# Side-chain swaps in a minibinder against a STAS/SEC14 domain-containing protein

The target is a bacterial STAS/SEC14 domain-containing protein.

Target sequence: MIEIIANQPDNILAFTAHGQVTGEDYESVLIPAVEAKLKEHRKIRLLYHLDNDFSGFDAKALWDDTKVGFQHLTAWAKIAVVSNNKWILGATKFFGFIWPCPVKVFDNNHLLEANEWLKA

Starting binder sequence: SLSPETLRRLQAIVDRAEDRAVAHYERNGGRNTLAVRREIFQIAAEAVAALLDESGDNGAVVIRLIYLLLRRIKRRI

Predicted structure:
């Protein structure tokens, strides 16, 4: 399940994921929110929080995440990923080496720090 | 259910993607330009699709293999 985090500056889009994240979560929540923000902004900043009860992505969600990243490659100004999943943090950290905008990883104890980094 | 044969095929996908990414980087003079990063990202995205197919849509396995792929690419470029 994916929820939008409220009370963000207009150029920041923030999500929290709980339990299993599905292709339906991407197609019904995440992708429309990204596209709606990009109608108003050339570039946006992303906070992606995988909460403590996050259990994984299904195959369609993982592929949809890959597609939305590629389809909007230059639309991202900053990306913060917050998770306790070491494989996701490690993949994101090394992914940031090839990504065209700053990408930073935080564990779940540092969600507020991640949000502040995105506002800077 | 990761048989030895499945593990070998998964590793081959990772190895091919890594070699393609590094070869592209080297053909472009070892420069980390936006165009080079875009192509490396496309190679990694194709690897995600292939790993999902070969692993029977096992997202946890794919995430671990993409972590290893990206780490290995970074260390070589």
């Amino acid at each position: 399940m994916i929820e939008i985090i409220a009370n963000q500056p207009d150029n920041i889009l923030a999500f929290t994921a709980h339990g299993q994240v599905t292709g339906e979560d991407y197609e019904s929540v995440l992708i429309p929110a990204v596209e709606a923000k990009l109608k108003e902004h050339r570039k946006i900043r992303l906070l992606y929080h995988l909460d403590n009860d996050f259990s994984g992505f299904d195959a369609k969600a993982l592929w949809d995440d890959t597609k939305v990243g590629f389809q909007h490659l230059t639309a991202w100004a900053k990306i913060a990923v917050v998770s306790n999943n070491k494989w996701i943090l490690g993949a994101t950290k090394f992914f940031g080496f090839i990504w065209p905008c700053p990408v930073k990883v935080f564990d779940n104890n540092h969600l507020l720090e991640a949000n502040e980094w995105l506002k800077a | 259910s990761l048989s030895p044969e499945t593990l070998r095929r998964l590793q081959a996908i990772v190895d091919r993607a890594e070699d393609r990414a590094v070869a592209h980087y080297e053909r472009n003079g070892g420069r980390n330009t936006l165009a080079v990063r875009r192509e490396i990202f496309q190679i990694a995205a194709e690897a995600v699709a292939a790993l999902l197919d070969e692993s029977g849509d096992n997202g946890a396995v794919v995430i671990r293999l993409i972590y290893l792929l990206l780490r290995r690419i970074k260390r070589r470029i």

Every structure and binding outcome here comes from computation rather than experiment.

## 1. p.Phe41Leu

Relative to the starting design, p.Phe41Leu is predicted to be highly beneficial for binding. On binder helix 2, Phe41 lies against target Gly69, Phe70, Phe95 and Trp99. Leucine gives up Gly69, keeps the others and adds target Leu73 and Ile98, so a smaller, more flexible side chain seems to fit this hydrophobic patch better. This design becomes the baseline.

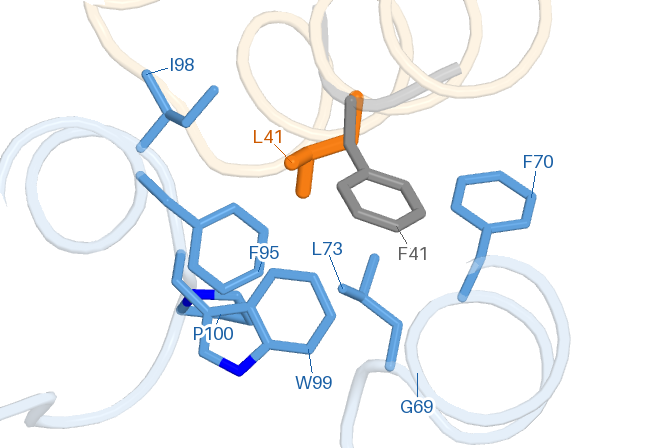
The p.Phe41Leu swap near target Phe70, Leu73, Phe95, Ile98 and Trp99, with the old side chain gray, the new one orange and target residues blue. In every panel, a dashed line is a polar contact in that particular model; a bond that most other predictions lack is treated as absent in the text.

## 2. p.Val48Gly

Modelled with the target, the p.Val48Gly variant appears to bind far more weakly than the baseline. Val48, on binder helix 2, rests against target Trp63; with glycine, the binder cannot be placed reliably. Losing a nonpolar side chain and loosening the helix could both contribute. Valine stays.

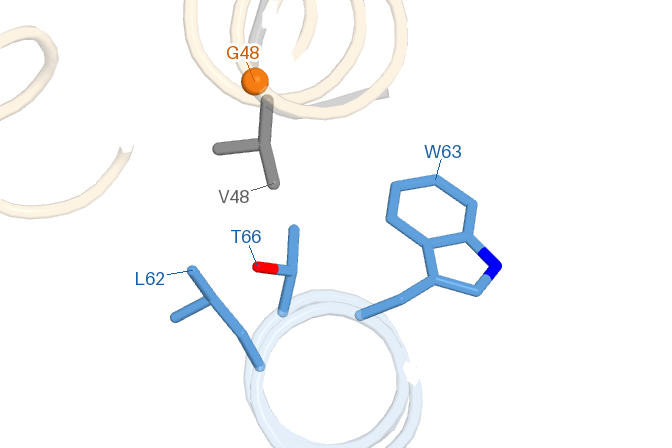
The p.Val48Gly variant superimposed on the baseline pose, beside target Leu62, Trp63 and Thr66.

## 3. p.Arg38Ile

Against the target, p.Arg38Ile is predicted to perform on par with the baseline. Arg38 on binder helix 2 touches target Phe70 and Leu73, while isoleucine reaches only Leu73. The Phe70 contact looks dispensable from this position, and the swap is not kept.

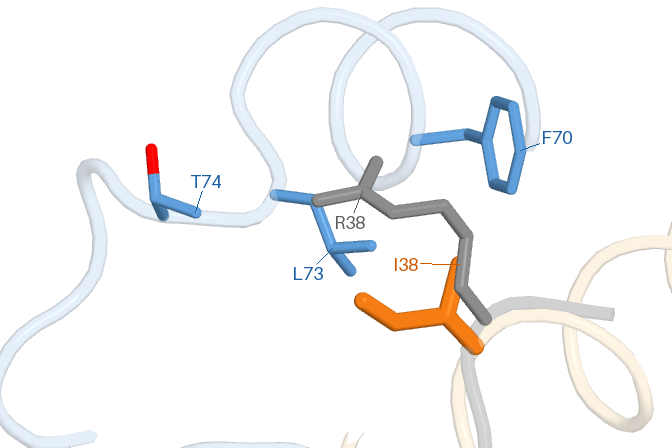
The p.Arg38Ile swap beside target Phe70, Leu73 and Thr74.

## 4. p.Ile77Val

Next is p.Ile77Val, which diminishes predicted binding. The binder's C-terminal Ile77 makes no consistent target contact in this baseline, whereas valine meets target Phe97. The contacts do not explain the loss, and isoleucine remains.

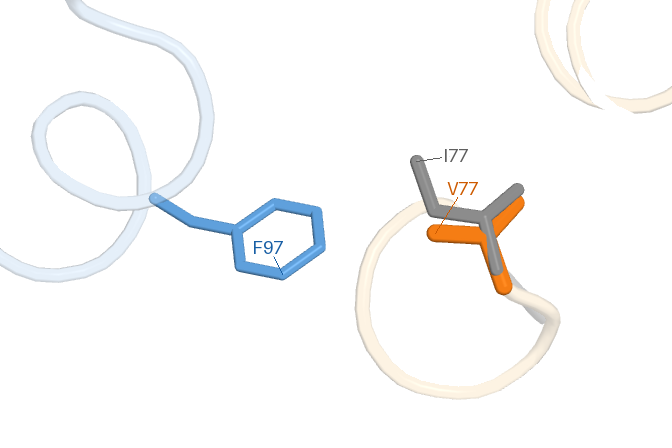
The p.Ile77Val swap next to target Phe97.

## 5. p.Arg64Ser

With p.Arg64Ser in place, the binder is expected to fall far short of the baseline. Either residue on binder helix 3 touches target Trp87, but arginine's long chain and flat guanidinium probably cover the indole much better than serine can. Binder Arg38 also loses target Phe70. Arginine stays.

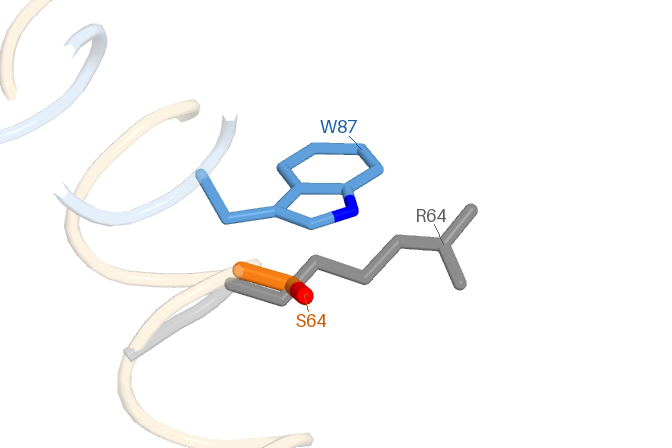
The p.Arg64Ser swap next to target Trp87.

## 6. p.Arg71Pro

The computed verdict on p.Arg71Pro is a large loss. Arg71 on binder helix 3 leans on target Phe94, and the proline variant yields no trustworthy binding arrangement. Proline lacks the amide hydrogen a helix needs, so it likely disturbs this segment. The swap is dropped.

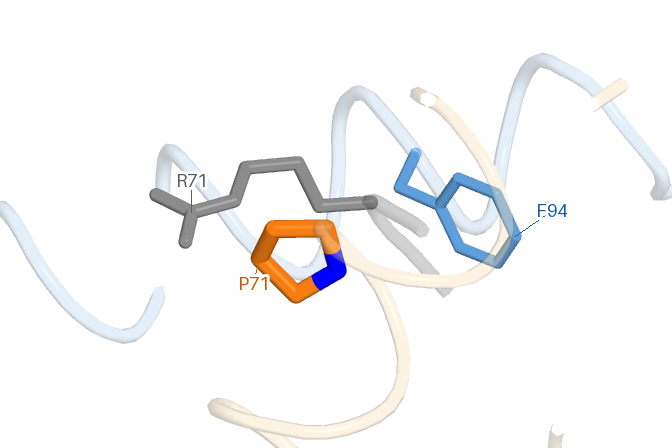
The p.Arg71Pro swap beside target Phe94.

## 7. p.Gln42Ser

Relative to the baseline, p.Gln42Ser is predicted to be neutral for binding. Glutamine and serine both contact target Phe70 from binder helix 2, which suggests that neither the extra length nor the amide matters much. The baseline keeps glutamine.

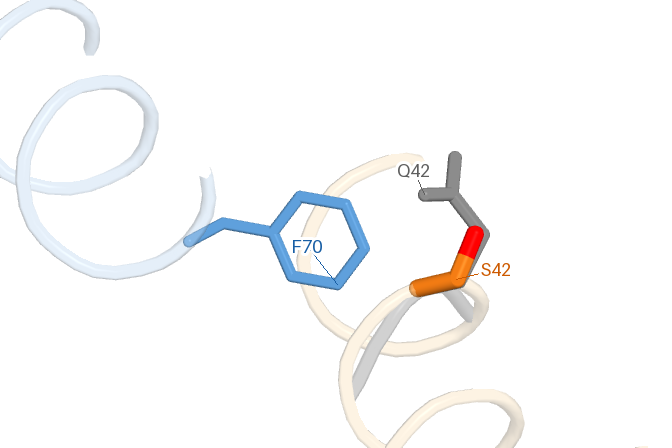
The p.Gln42Ser swap beside target Phe70.

## 8. p.Leu70Val

In the modelled complex, p.Leu70Val looks like a weaker binder than the baseline. Leu70 on binder helix 3 meets target Ala91, Phe94 and Phe95; valine retains only the phenylalanines. Binder Val48 gains target Thr66 and binder Leu52 gains target Trp63, apparently without compensating. Valine's branching close to the backbone may sit poorly here, and the swap is set aside.

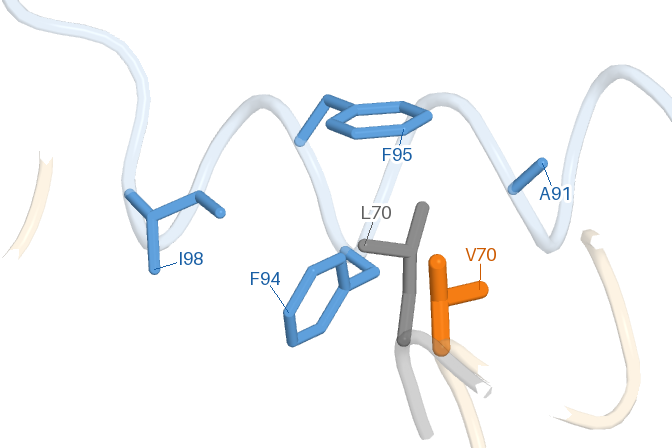
The p.Leu70Val swap among target Ala91, Phe94, Phe95 and Ile98.

## 9. p.Val48Asn

The p.Val48Asn variant is predicted to perform far worse than the baseline. Binder Val48 offers target Trp63 a nonpolar surface, and with polar asparagine no dependable complex emerges. Taken with the glycine result, this suggests that helix 2 needs a hydrophobic side chain here. Valine is retained.

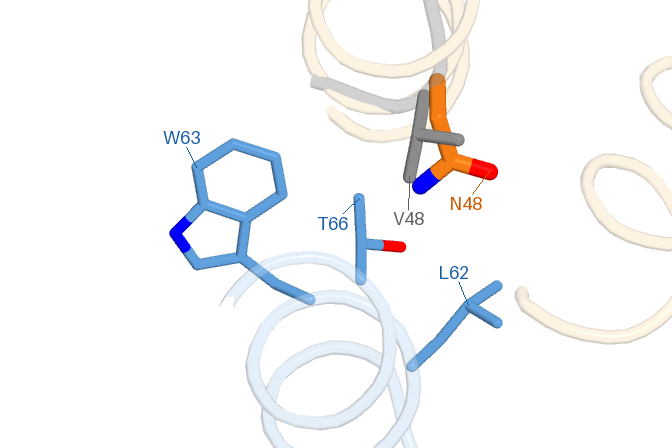
The p.Val48Asn variant overlaid on the baseline pose, near target Leu62, Trp63 and Thr66.

## 10. p.Leu70Gly

Here the swap is p.Leu70Gly, and predicted binding is greatly enhanced. Where leucine pressed against target Ala91, Phe94 and Phe95, glycine only grazes the two rings. Yet binder Ala44, Ile66 and Leu69 now all reach target Phe95, while binder Leu41 releases it.

Removing the side chain plausibly makes room for that ring between helices 2 and 3, room that valine would still obstruct. This design becomes the baseline.

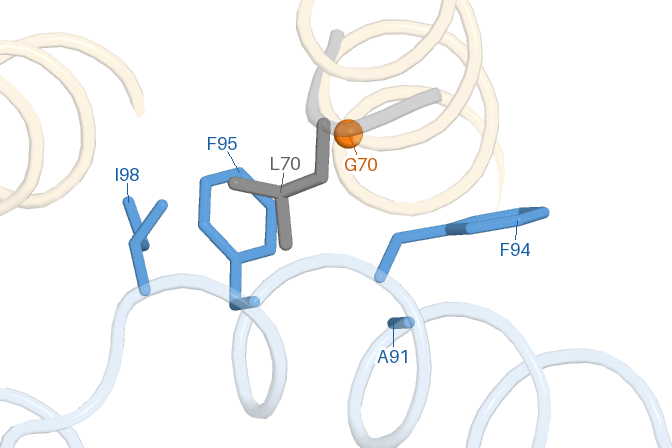
The p.Leu70Gly swap among target Ala91, Phe94, Phe95 and Ile98.

## 11. p.Ile66Phe

Carrying p.Ile66Phe, the binder is predicted to underperform the baseline by a wide margin. Both side chains contact target Phe95 from binder helix 3, but binder Asp57 loses target Ala59. The bulkier ring may crowd the site and shift the binder. Isoleucine stays.

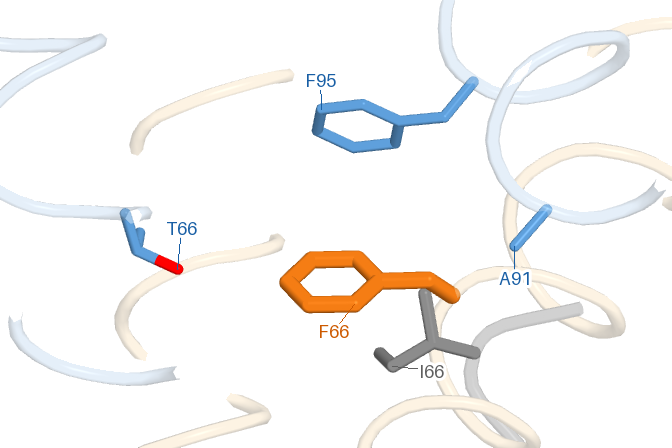
The p.Ile66Phe swap near target Thr66, Ala91 and Phe95.

## 12. p.Arg71Pro

On the baseline containing Gly70, the prediction for p.Arg71Pro is a large loss. Proline still touches target Phe94, as arginine did, but binder Tyr67 loses that ring. Binder Leu69 and Arg38 also lose target Phe95 and Phe70, respectively. Distortion of helix 3 is again the likely cause, and arginine is kept.

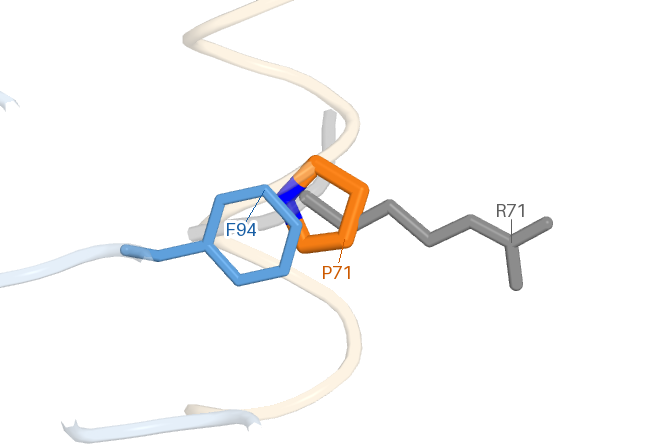
The p.Arg71Pro swap with target Phe94 alongside.

## 13. p.Ala44Trp

Compared with the baseline, p.Ala44Trp is expected to be highly detrimental to binding. Ala44 on binder helix 2 touches target Phe95, and tryptophan reaches target Phe94 as well. Binder Leu41 regains Phe95, but binder Ile66 and Leu69 lose it, as though the indole displaces the ring from between the helices. Alanine remains.

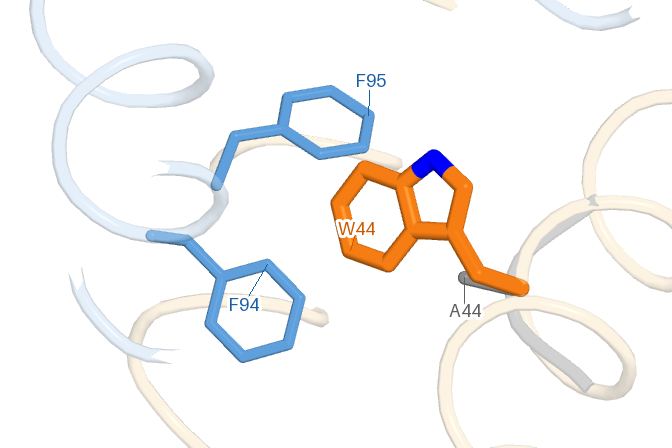
The p.Ala44Trp swap beside target Phe94 and Phe95.

## 14. p.Asn32Leu

Modelled with the target, p.Asn32Leu appears to bind more strongly than the baseline. Asn32, in the binder loop before helix 2, only brushes target Ile98, whereas leucine settles against target Phe97. Binder Arg37 adds hydrogen bonds to the backbone of target Phe97 and Trp99 and a contact with target Pro100, although binder Ile63 loses target Phe57.

A hydrophobic anchor in the loop may help position that arginine. This design becomes the baseline.

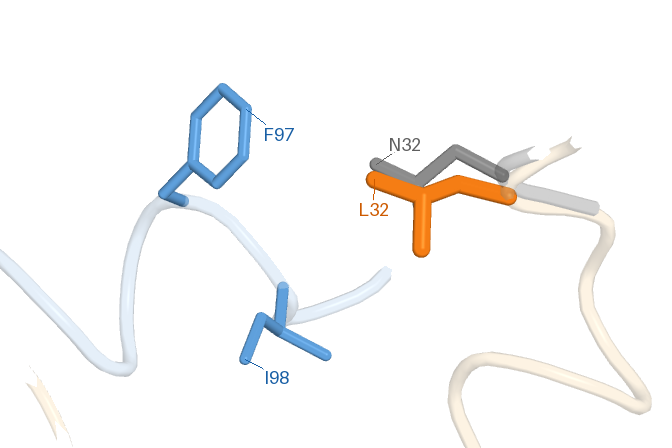
The p.Asn32Leu swap near target Phe97 and Ile98.

## 15. p.Arg37Ile

Against the target, p.Arg37Ile is computed to perform far worse than the baseline. Arg37 on binder helix 2 hydrogen-bonds to the backbone of target Phe97, Ile98 and Trp99 and lies against Ile98 and Pro100. Isoleucine keeps only the Ile98 packing, and its side chain cannot donate hydrogen bonds, which probably explains the loss.

Elsewhere, binder Leu32 slips from target Phe97 to Ile98, binder Val48 loses target Thr66, and binder Ile63 regains target Phe57. Arginine stays.

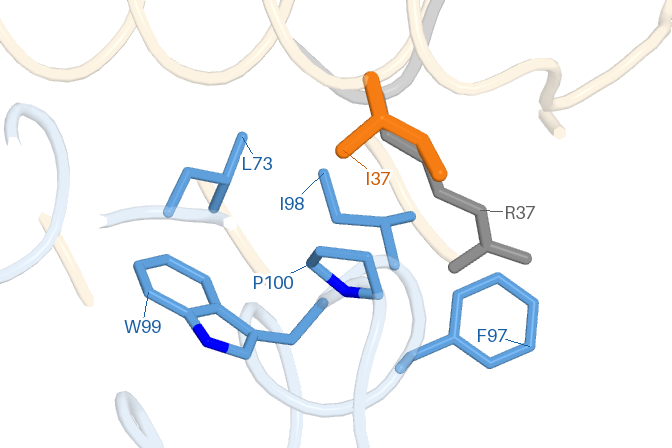
The p.Arg37Ile swap beside target Phe97, Ile98, Trp99 and Pro100.

## 16. p.Gly70Gln

The next swap, p.Gly70Gln, sharply diminishes predicted binding. Glycine hardly meets target Phe94 and Phe95, while glutamine contacts Phe95 directly. That ring loses binder Ile66 and Leu69 and returns to binder Leu41, and binder Val48 loses target Thr66. A side chain here seems to refill the space the ring occupied, so glycine is kept.

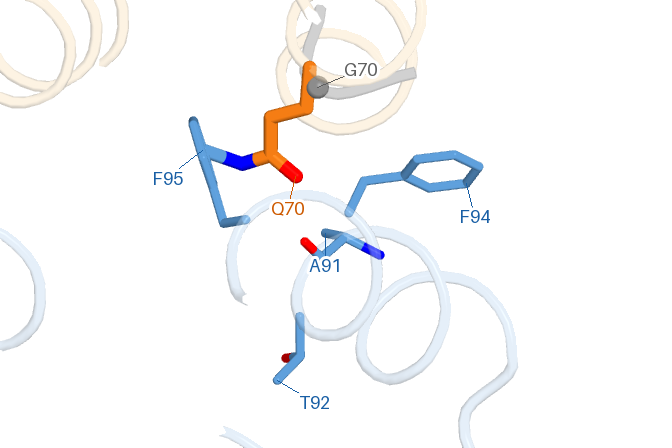
The p.Gly70Gln swap among target Ala91, Thr92, Phe94 and Phe95.

## 17. p.Arg38Lys

With p.Arg38Lys in place, the binder roughly matches the baseline in predicted binding. Like isoleucine earlier, lysine keeps target Leu73 and gives up target Phe70, so this helix 2 position appears tolerant of changes in shape and charge. The swap is not carried forward.

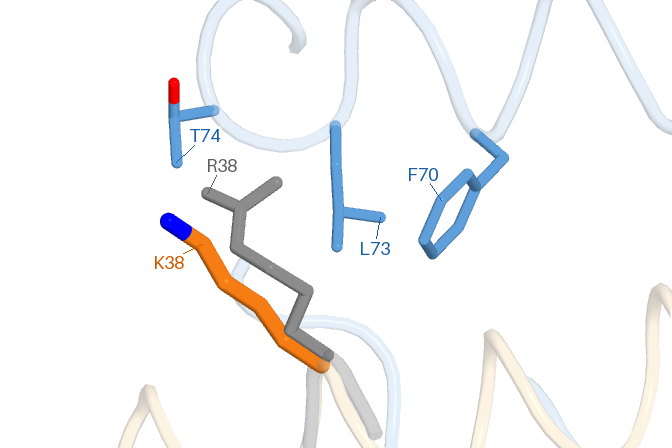
The p.Arg38Lys swap beside target Phe70, Leu73 and Thr74.

## The best design and what the target wants

Design 14 is the best overall. It combines p.Phe41Leu, p.Leu70Gly and p.Asn32Leu and is predicted to bind far better than the start.

Final binder sequence: SLSPETLRRLQAIVDRAEDRAVAHYERNGGRLTLAVRREILQIAAEAVAALLDESGDNGAVVIRLIYLLGRRIKRRI

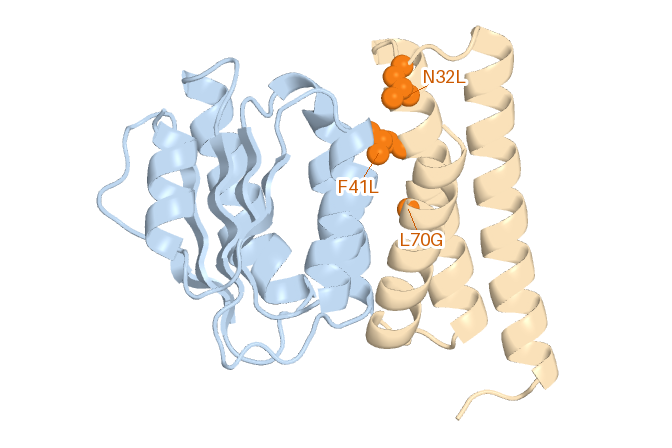
The whole final complex, with the target pale blue, the binder pale orange and the side chains that differ from the start as orange spheres.

The predictions favor a binder that complements a largely hydrophobic surface while leaving room for target Phe95. That means glycine at binder position 70, a small residue such as alanine at 44, and aliphatic side chains at 66 and 69 lining the space. Nearby, leucine suits binder position 41 better than phenylalanine.

Along target Phe97 to Pro100, they favor leucine at binder position 32 and arginine at 37 to hydrogen-bond to the backbone. They also favor keeping the binder's hydrophobic Val48 near target Trp63 and Thr66, its long Arg64 against target Trp87 and, for unclear reasons, its terminal isoleucine over valine. Binder positions 38 and 42 tolerate the swaps tried.

The changes to avoid in the binder, on these predictions, are proline at 71, glycine or asparagine at 48, loss of the arginine at 37 or 64, and added bulk at 44, 66 or 70, even when the larger side chain touches more of the target.